Side-chain replacements in a minibinder against an XRE family transcriptional regulator

The starting design is a 94-residue minibinder that lays its first strand alongside a strand of its target, an XRE family transcriptional regulator from Desulfatibacillum, and rests two helices against the neighbouring surface. All structures and outcomes described here are computed predictions, plausible but untested by experiment.

Target sequence: MKKTDPICPGCGASMPLCTKEATIQFRGREITVEVACHVCPDCGLEAGTPEQACTIQAAIAEAYRFQEGMMTGREITETRWSKGLSQEELAEKTGFPLREIQCWEAGAIQSREQDDLLRQILTDESSI

Starting binder sequence: QLEILFAYNPEEGRAKIVVRNENGSEVEVEIELKSKDGNDYGFIWPNPAELERYFKRIKEKGPSSKEEIREALQEIIDEMEDSKDLPFALKLRQ

Predicted complex (target, then binder):
């Protein structure tokens, strides 16, 4: 828990932290995630730190990938670990930039084509 | 110490980033969300890892005036806009 709640940029009120369930439309899908953000009691502005925003976006991306049958960031990480591969080694095996691997595991959404190659490499015993 | 807030007003449907220091210097960045995928929040900010990387850079620079904050933010905005097909546009508020 942070020491002090942020001040609303519009109203100047202190914004307490709230946890709530949000249902949103994302890329044509209805996604429900639990979000934690600060809410201005005077005007209803919702705000978060960059860390809170990243957590919310990562949760949305995980739910989307799960619903769409893509590898989630967690699945990429855990499957890579099960094969004993570093992110650098996975980048070498797939040909994707290291940065892309890092981003997908952290909550970025890979394309269908990228997902197909990830699955092929990570589930193919001949690539060990 | 710099404070960075991602703010959204659901009644207005507008998102912004607020950067401010202990002295009260404050800069707002408007986010115009494109409905490329038709999502309600348009959470198409840069991927979470890149977002955190950018804000770590601003904090490390330690800008102490409104103009220094604006300069640091403009560098990041320019870098992001070199990425084509972003689902959002960023602009410093005057």
């Amino acid at each position: 828990m942070k020491k002090t709640d942020p001040i609303c940029p519009g109203c100047g009120a202190s914004m307490p932290l709230c946890t709530k369930e949000a249902t949103i439309q994302f890329r044509g899908r209805e996604i429900t995630v639990e979000v934690a953000c600060h809410v201005c009691p005077d005007c209803g502005l919702e705000a978060g730190t960059p860390e809170q925003a990243c957590t919310i976006q990562a949760a949305i991306a995980e739910a989307y990938r799960f619903q769409e049958g893509m590898m989630t960031g967690r699945e990429i990480t855990e499957t890579r670990w099960s094969k004993g591969l570093s992110q650098e080694e996975l980048a070498e095996k797939t040909g994707f930039p290291l940065r892309e691997i890092q981003c997908w595991e952290a909550g970025a959404i890979q394309s269908r084509e990228q997902d197909d190659l990830l699955r092929q490499i990570l589930t193919d015993e001949s690539s060990i | 110490q710099l404070e960075i807030l991602f703010a959204y007003n659901p009644e207005e449907g507008r998102a912004k980033i607020v950067v401010r220091n202990e002295n009260g210097s404050e800069v707002e960045v408007e986010i115009e969300l494109k409905s490329k995928d038709g999502n309600d929040y348009g959470f198409i900010w840069p991927n979470p890892a890149e977002l955190e990387r950018y804000f770590k850079r601003i904090k490390e620079k330690g800008p102490s005036s409104k103009e220094e904050i604006r300069e640091a933010l403009q560098e990041i905005i320019d870098e992001m806009e070199d990425s084509k097909d972003l689902p959002f546009a960023l602009k410093l508020r005057q």

In the paired strands, binder F6 and Y8 form backbone hydrogen bonds with target G48 and E46, respectively. The F6 ring lies against target P50 and A53, while binder A7 and N9 touch target L45. From the second strand, binder V18 and R20 meet a target loop at P9 and I7. Binder F43, W45 and P48 gather around Q57 on a target helix, and binder R53 sits near the similarly charged target R99.

Round 1 makes the replacement F6→M in the first strand, and the variant is predicted to bind worse. Methionine keeps the backbone bond to target G48 and still touches P50 and A53. The binder shifts, however, so that its W45 leaves target A53 and its P48 leaves target C54. A flexible chain may set the binder's position less well than a rigid ring.

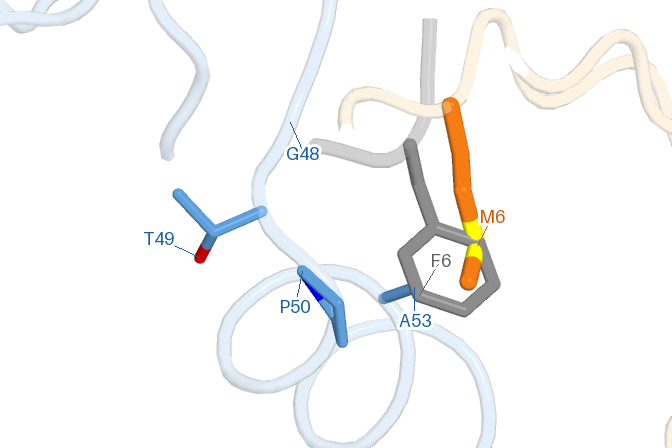
F6→M beside target G48, T49, P50 and A53, with the old side chain in gray, the new one in orange and target residues in blue. Here and below, any dashes link polar atoms that lie close in one sampled model; the text counts only contacts that most of the models share.

In round 2, N9→F/E28→Q/E50→R is expected to hurt binding relative to the starting design. Binder F9 touches target L45 as asparagine did, and position 28 still only grazes target P9. In the second helix, binder E50 had no lasting contact, whereas R50 lies against target R99. Repulsion between the two arginines is a plausible cost, although it cannot be separated from the other replacements.

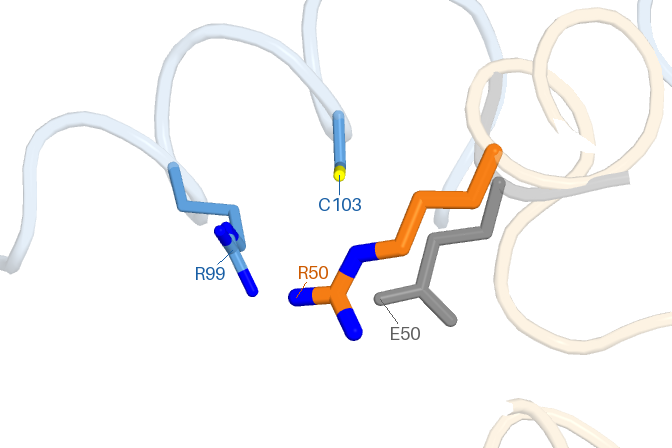
E50→R with target R99 and C103.

Round 3 introduces F43→E/P48→T/E52→A across the two helices, giving a design predicted to bind better. Binder E43 gives up the contacts that phenylalanine made with target Q57 and I60, while binder W45 now reaches I60. T48 retains proline's contacts with target C54 and Q57, adds A53, and hydrogen bonds to Q57 through its backbone. A52 settles against target P50, whereas glutamate only brushed target C54. Binder P10 and P46 also gain contacts, with target E46 and F26 respectively. Removing a proline frees a backbone amide, which may suit the polar side chain of Q57, but no single replacement can take the credit. This design becomes the parent sequence, on which further replacements are made.

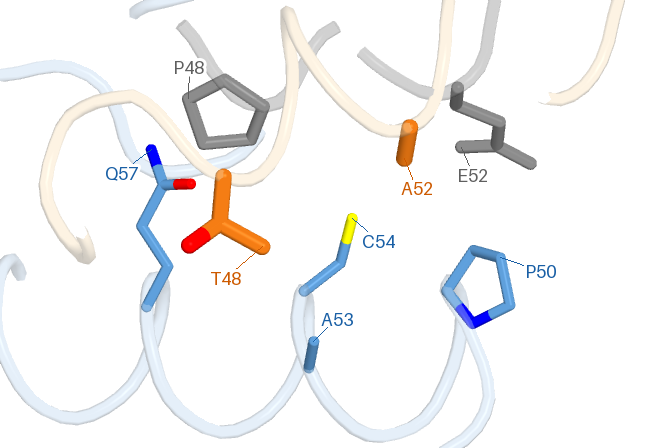
P48→T and E52→A near target P50, A53, C54 and Q57, with the old binder superimposed on the new pose.

With F6→Y/E26→K/A49→V, the round 4 variant is predicted to bind far worse than the parent sequence. Tyrosine preserves the contacts of binder F6, and K26 gains a hydrogen bond to the backbone of target P9. Binder V49 touches target C54 but lacks the backbone bond that alanine made to target Q57, and binder T48 stops packing against Q57. A branched valine may fit poorly in this part of the helix, though the added hydroxyl at position 6 could also contribute.

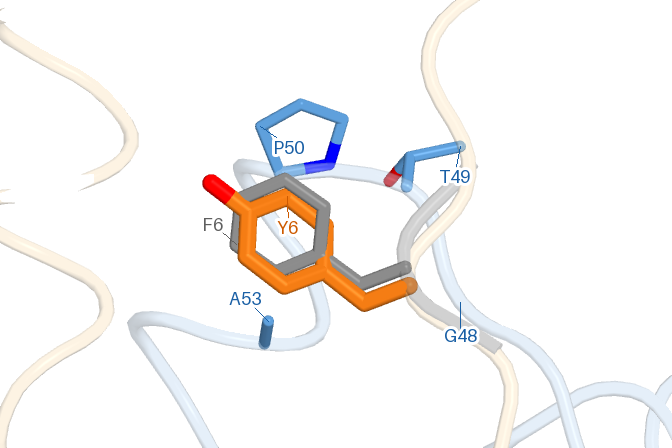
F6→Y with target G48, T49, P50 and A53.

Round 5 tests E50→Q alone, which is expected to hurt. Neither side chain holds a consistent contact with the target, so direct contacts do not explain the result. Nearby, binder T48 trades its packing against target Q57 for a hydrogen bond to the backbone of A53, and binder W45 loses target I60. The negative charge may offer a longer-range attraction to target R99.

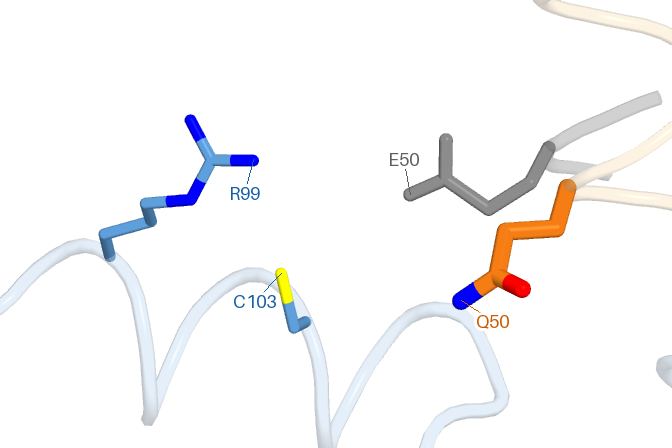
E50→Q with target R99 and C103.

Round 6 combines A7→G/K16→E/R20→T in the first two strands, and the result is predicted to bind far worse. In the parent sequence, A7 touches target L45, R20 hydrogen bonds to the backbone of target I7, and K16 has no regular partner. The variant cannot be placed reliably on the target, so its contacts are unknown. Glycine may loosen the pairing strand, and threonine is probably too short to stand in for arginine.

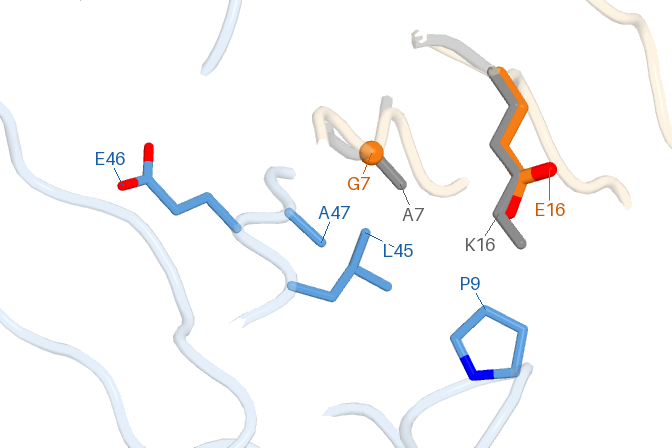
A7→G and K16→E with target P9, L45, E46 and A47.

In round 7, K56→L in the second helix is expected to help. The lysine lay against target P50 and formed a salt bridge with target E51, and leucine keeps only the P50 contact. That proline is also touched by binder I4 and F6, so leucine probably completes a small nonpolar cluster around it. An exposed salt bridge competes with water and can be worth less than such packing. L56 is carried forward in the parent sequence.

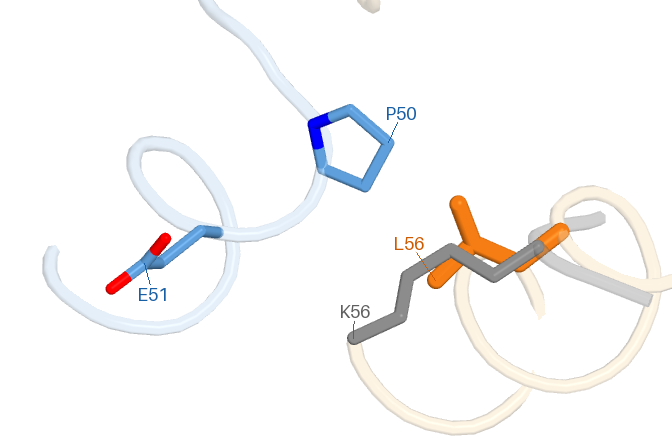
K56→L beside target P50 and E51.

The round 8 variant, F6→M/P46→Y/E50→Q, is predicted to bind worse. In the loop between the binder's helices, P46 touched only target F26. Tyrosine also reaches target Q57 and I109, with hydrogen bonds to both. Against these gains, M6 loses target P50, and Q50 loses the salt bridge to target R99 that E50 makes in the current parent sequence. The binder also shifts, and its W45 comes away from target F26 and Q57.

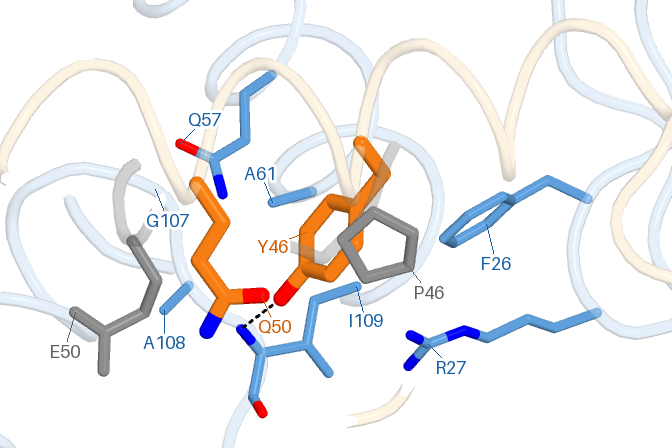
P46→Y and E50→Q with target residues including F26, R27, Q57 and I109.

Round 9 isolates P46→Y, and this replacement is expected to hurt. The tyrosine spreads over target F26, R27, Q57 and I109 and hydrogen bonds to the I109 backbone, while binder E43 gains a salt bridge with R27. Binder W45, however, loses target F26, Q57 and I60. The two large rings appear to compete for one surface, and the added contacts may not repay the displacement of the tryptophan.

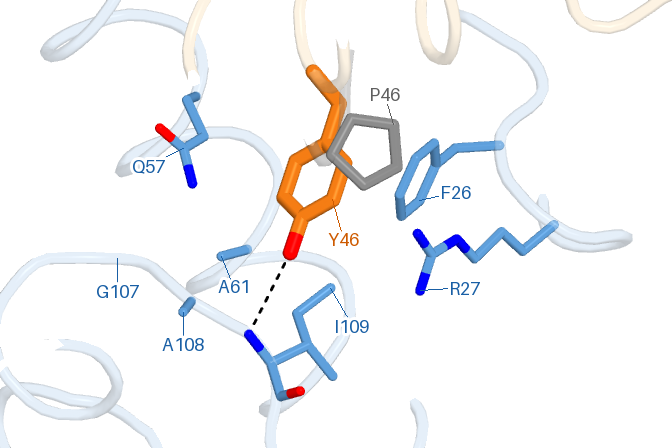
P46→Y among target F26, R27, Q57, A61 and I109.

Round 10 brings K16→F/T48→F/A49→G, a combination predicted to bind worse. Binder F16 rests against target P9 and L45, which lysine only skimmed. F48 and G49, in contrast, make just glancing contact with the target helix, and both backbone bonds to target Q57 disappear. Binder W45 moves from target F26 toward C37, G48 and A53. The loss of the close fit around Q57 probably outweighs the packing gained on the second strand.

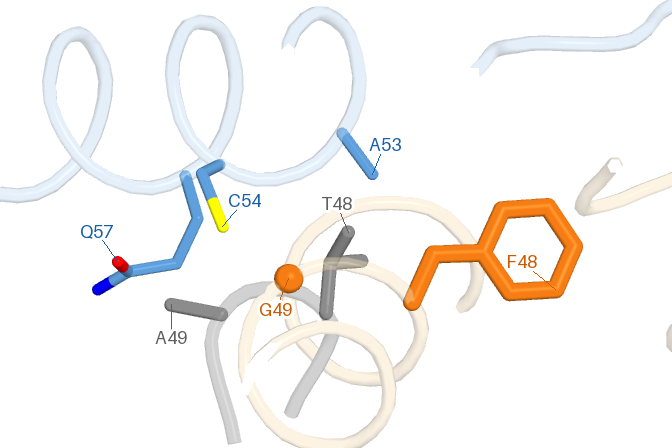
T48→F and A49→G near target A53, C54 and Q57, with the old binder superimposed on the new pose.

For K16→F/P46→Y/A49→G in round 11, predicted binding is about the same, and the parent sequence is retained. Binder F16 again covers target P9 and L45. Y46 contacts target F26, R27, Q57, I60 and I109, and its backbone bonds to Q57, while G49 loses its own bond to that residue. Binder W45 leaves target F26 and Q57. Gains and losses seem to cancel, perhaps because tyrosine supplies another hold on Q57.

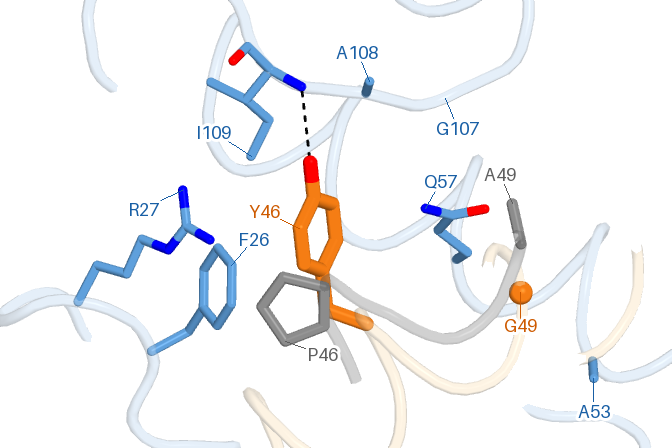
P46→Y and A49→G with target F26, R27, A53, Q57 and I109.

In round 12, F6→M/E50→Q/K59→E is expected to hurt greatly. Binder M6 keeps its backbone bond to target G48 but no longer packs against P50 or A53, and Q50 gives up the salt bridge to target R99. Position 59 has no persistent target contact with either charge. Binder W45 again loses target F26, Q57 and I60, suggesting a disturbance that extends beyond the replaced residues.

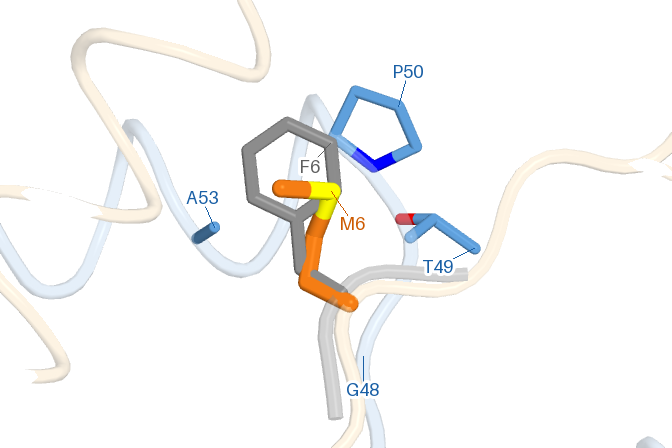
F6→M with target G48, T49, P50 and A53.

Round 13 applies F6→M alone to the current parent sequence, and the variant is predicted to bind far worse. The backbone bond to target G48 survives, but the side-chain contacts with P50 and A53 vanish, and binder W45 parts from target F26 and Q57. This replacement could therefore account for much of the loss in round 12. Strand pairing apparently needs the support of the phenyl ring against the target helix.

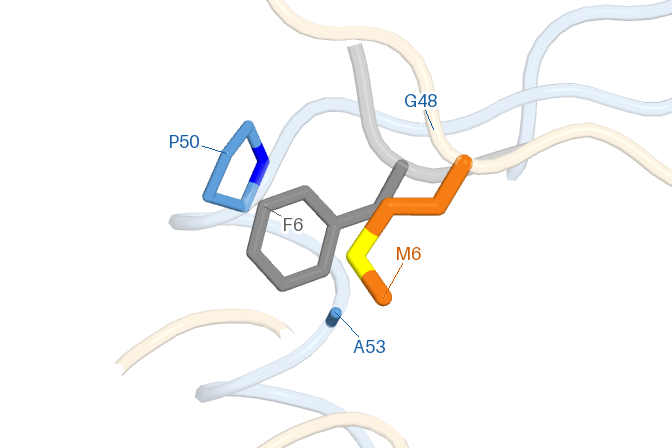
F6→M beside target G48, P50 and A53.

A49→G, the sole replacement in round 14, is expected to hurt severely. The backbone bond from binder position 49 to target Q57 is lost, the binder changes position, and its W45 separates from target F26 and Q57. Glycine can form the same backbone bonds as alanine, so the likely cause is greater flexibility in the helix. The milder outcomes in rounds 10 and 11 suggest that accompanying replacements can offset this cost. Both include K16→F, but its individual effect is unknown.

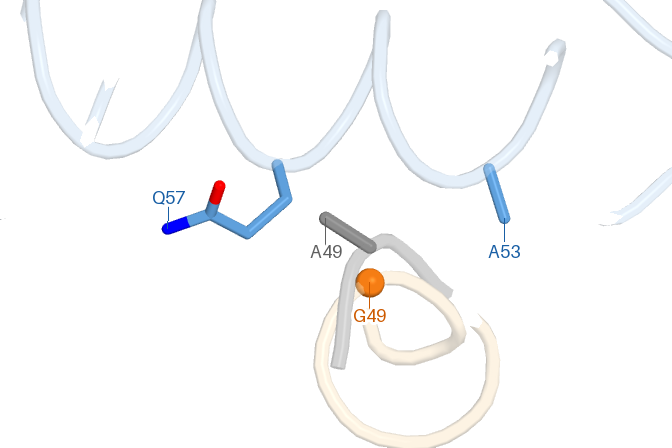
A49→G near target A53 and Q57, with the old binder superimposed on the new pose.

Round 15 places A7→L/R20→F/E26→M on three strands, producing a design predicted to bind far worse. In the parent sequence, these binder residues contact target L45, I7 and P9, respectively. No dependable arrangement of the new complex emerges, so the cause is uncertain. Leucine may crowd the paired strands, and the phenylalanine side chain cannot reproduce arginine's hydrogen bond to the I7 backbone. As in round 6, positions 7 and 20 change together and their effects cannot be separated.

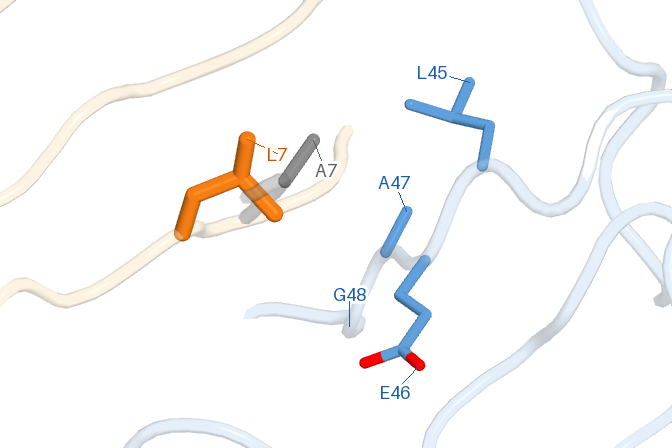
A7→L with target L45, E46, A47 and G48.

In round 16, E50→Q is made alone with L56 now present, and it is expected to hurt. The salt bridge from binder E50 to target R99 dwindles to a faint contact, and binder T48 loses target C54. Glutamine is similar in size to glutamate but neutral. Together with rounds 2 and 5, this points to a preference for negative charge here.

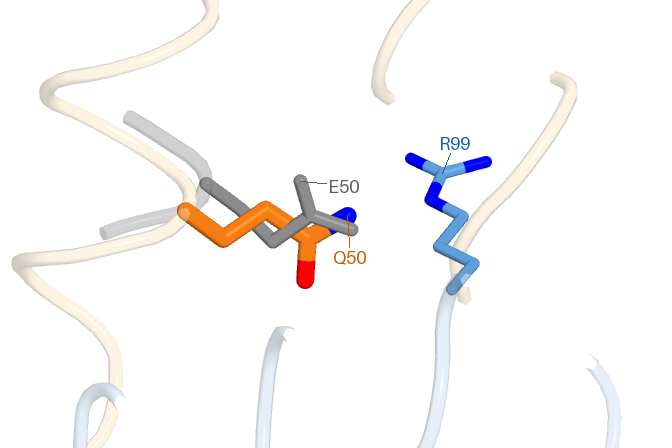
E50→Q beside target R99.

Round 17 reverses a charge in a binder loop with E11→K, and the variant is predicted to bind worse. Glutamate had no stable target contact, and lysine only brushes target C43. Binder P10 loses target E46, and binder T48 loses target C54. The loop may move a little, but the contacts offer no clear explanation.

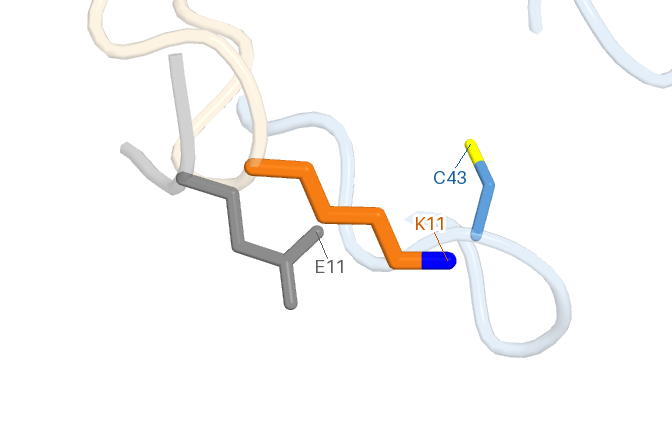
E11→K near target C43.

The best design overall carries F43→E/P48→T/E52→A from round 3 and K56→L from round 7. It is predicted to bind far better than the starting design, and its interface is modelled with confidence.

Final binder sequence: QLEILFAYNPEEGRAKIVVRNENGSEVEVEIELKSKDGNDYGEIWPNTAELARYFLRIKEKGPSSKEEIREALQEIIDEMEDSKDLPFALKLRQ

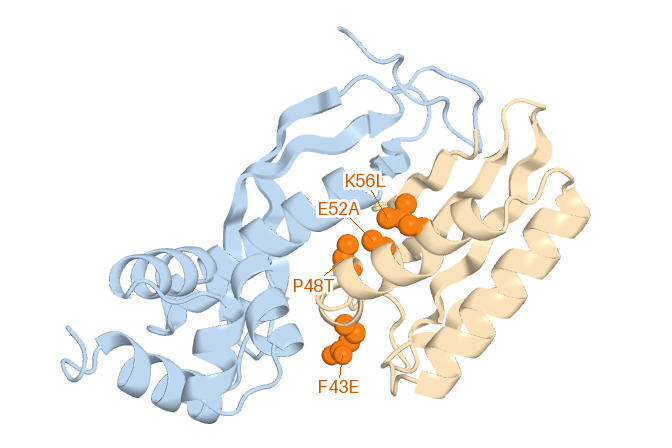
The whole final complex, with the target in pale blue, the binder in pale orange and the side chains that differ from the start as orange spheres.

Against this target, the predictions favor a binder strand that pairs through positions 6 and 8 with target G48 and E46. Binder F6, I4 and L56 supply nonpolar packing around target P50, with phenylalanine preferred to methionine at position 6 and leucine to lysine at position 56. They also favor a compact T48 and a helix-forming A49, whose backbones bond to target Q57, and a small P46 that leaves W45 room to cover target F26, Q57, I60, A61 and I109. An acidic side chain at binder position 50 suits target R99. The small A7 and the long, hydrogen-bonding R20 of the binder appear worth keeping, although the evidence comes only from combined replacements.

On the binder, the predictions argue against glycine alone at position 49, a tyrosine at position 46 that displaces W45, loss of the negative charge at position 50, and lysine at position 11. Added contacts are generally not expected to help when they cost the existing fit around target P50 and Q57.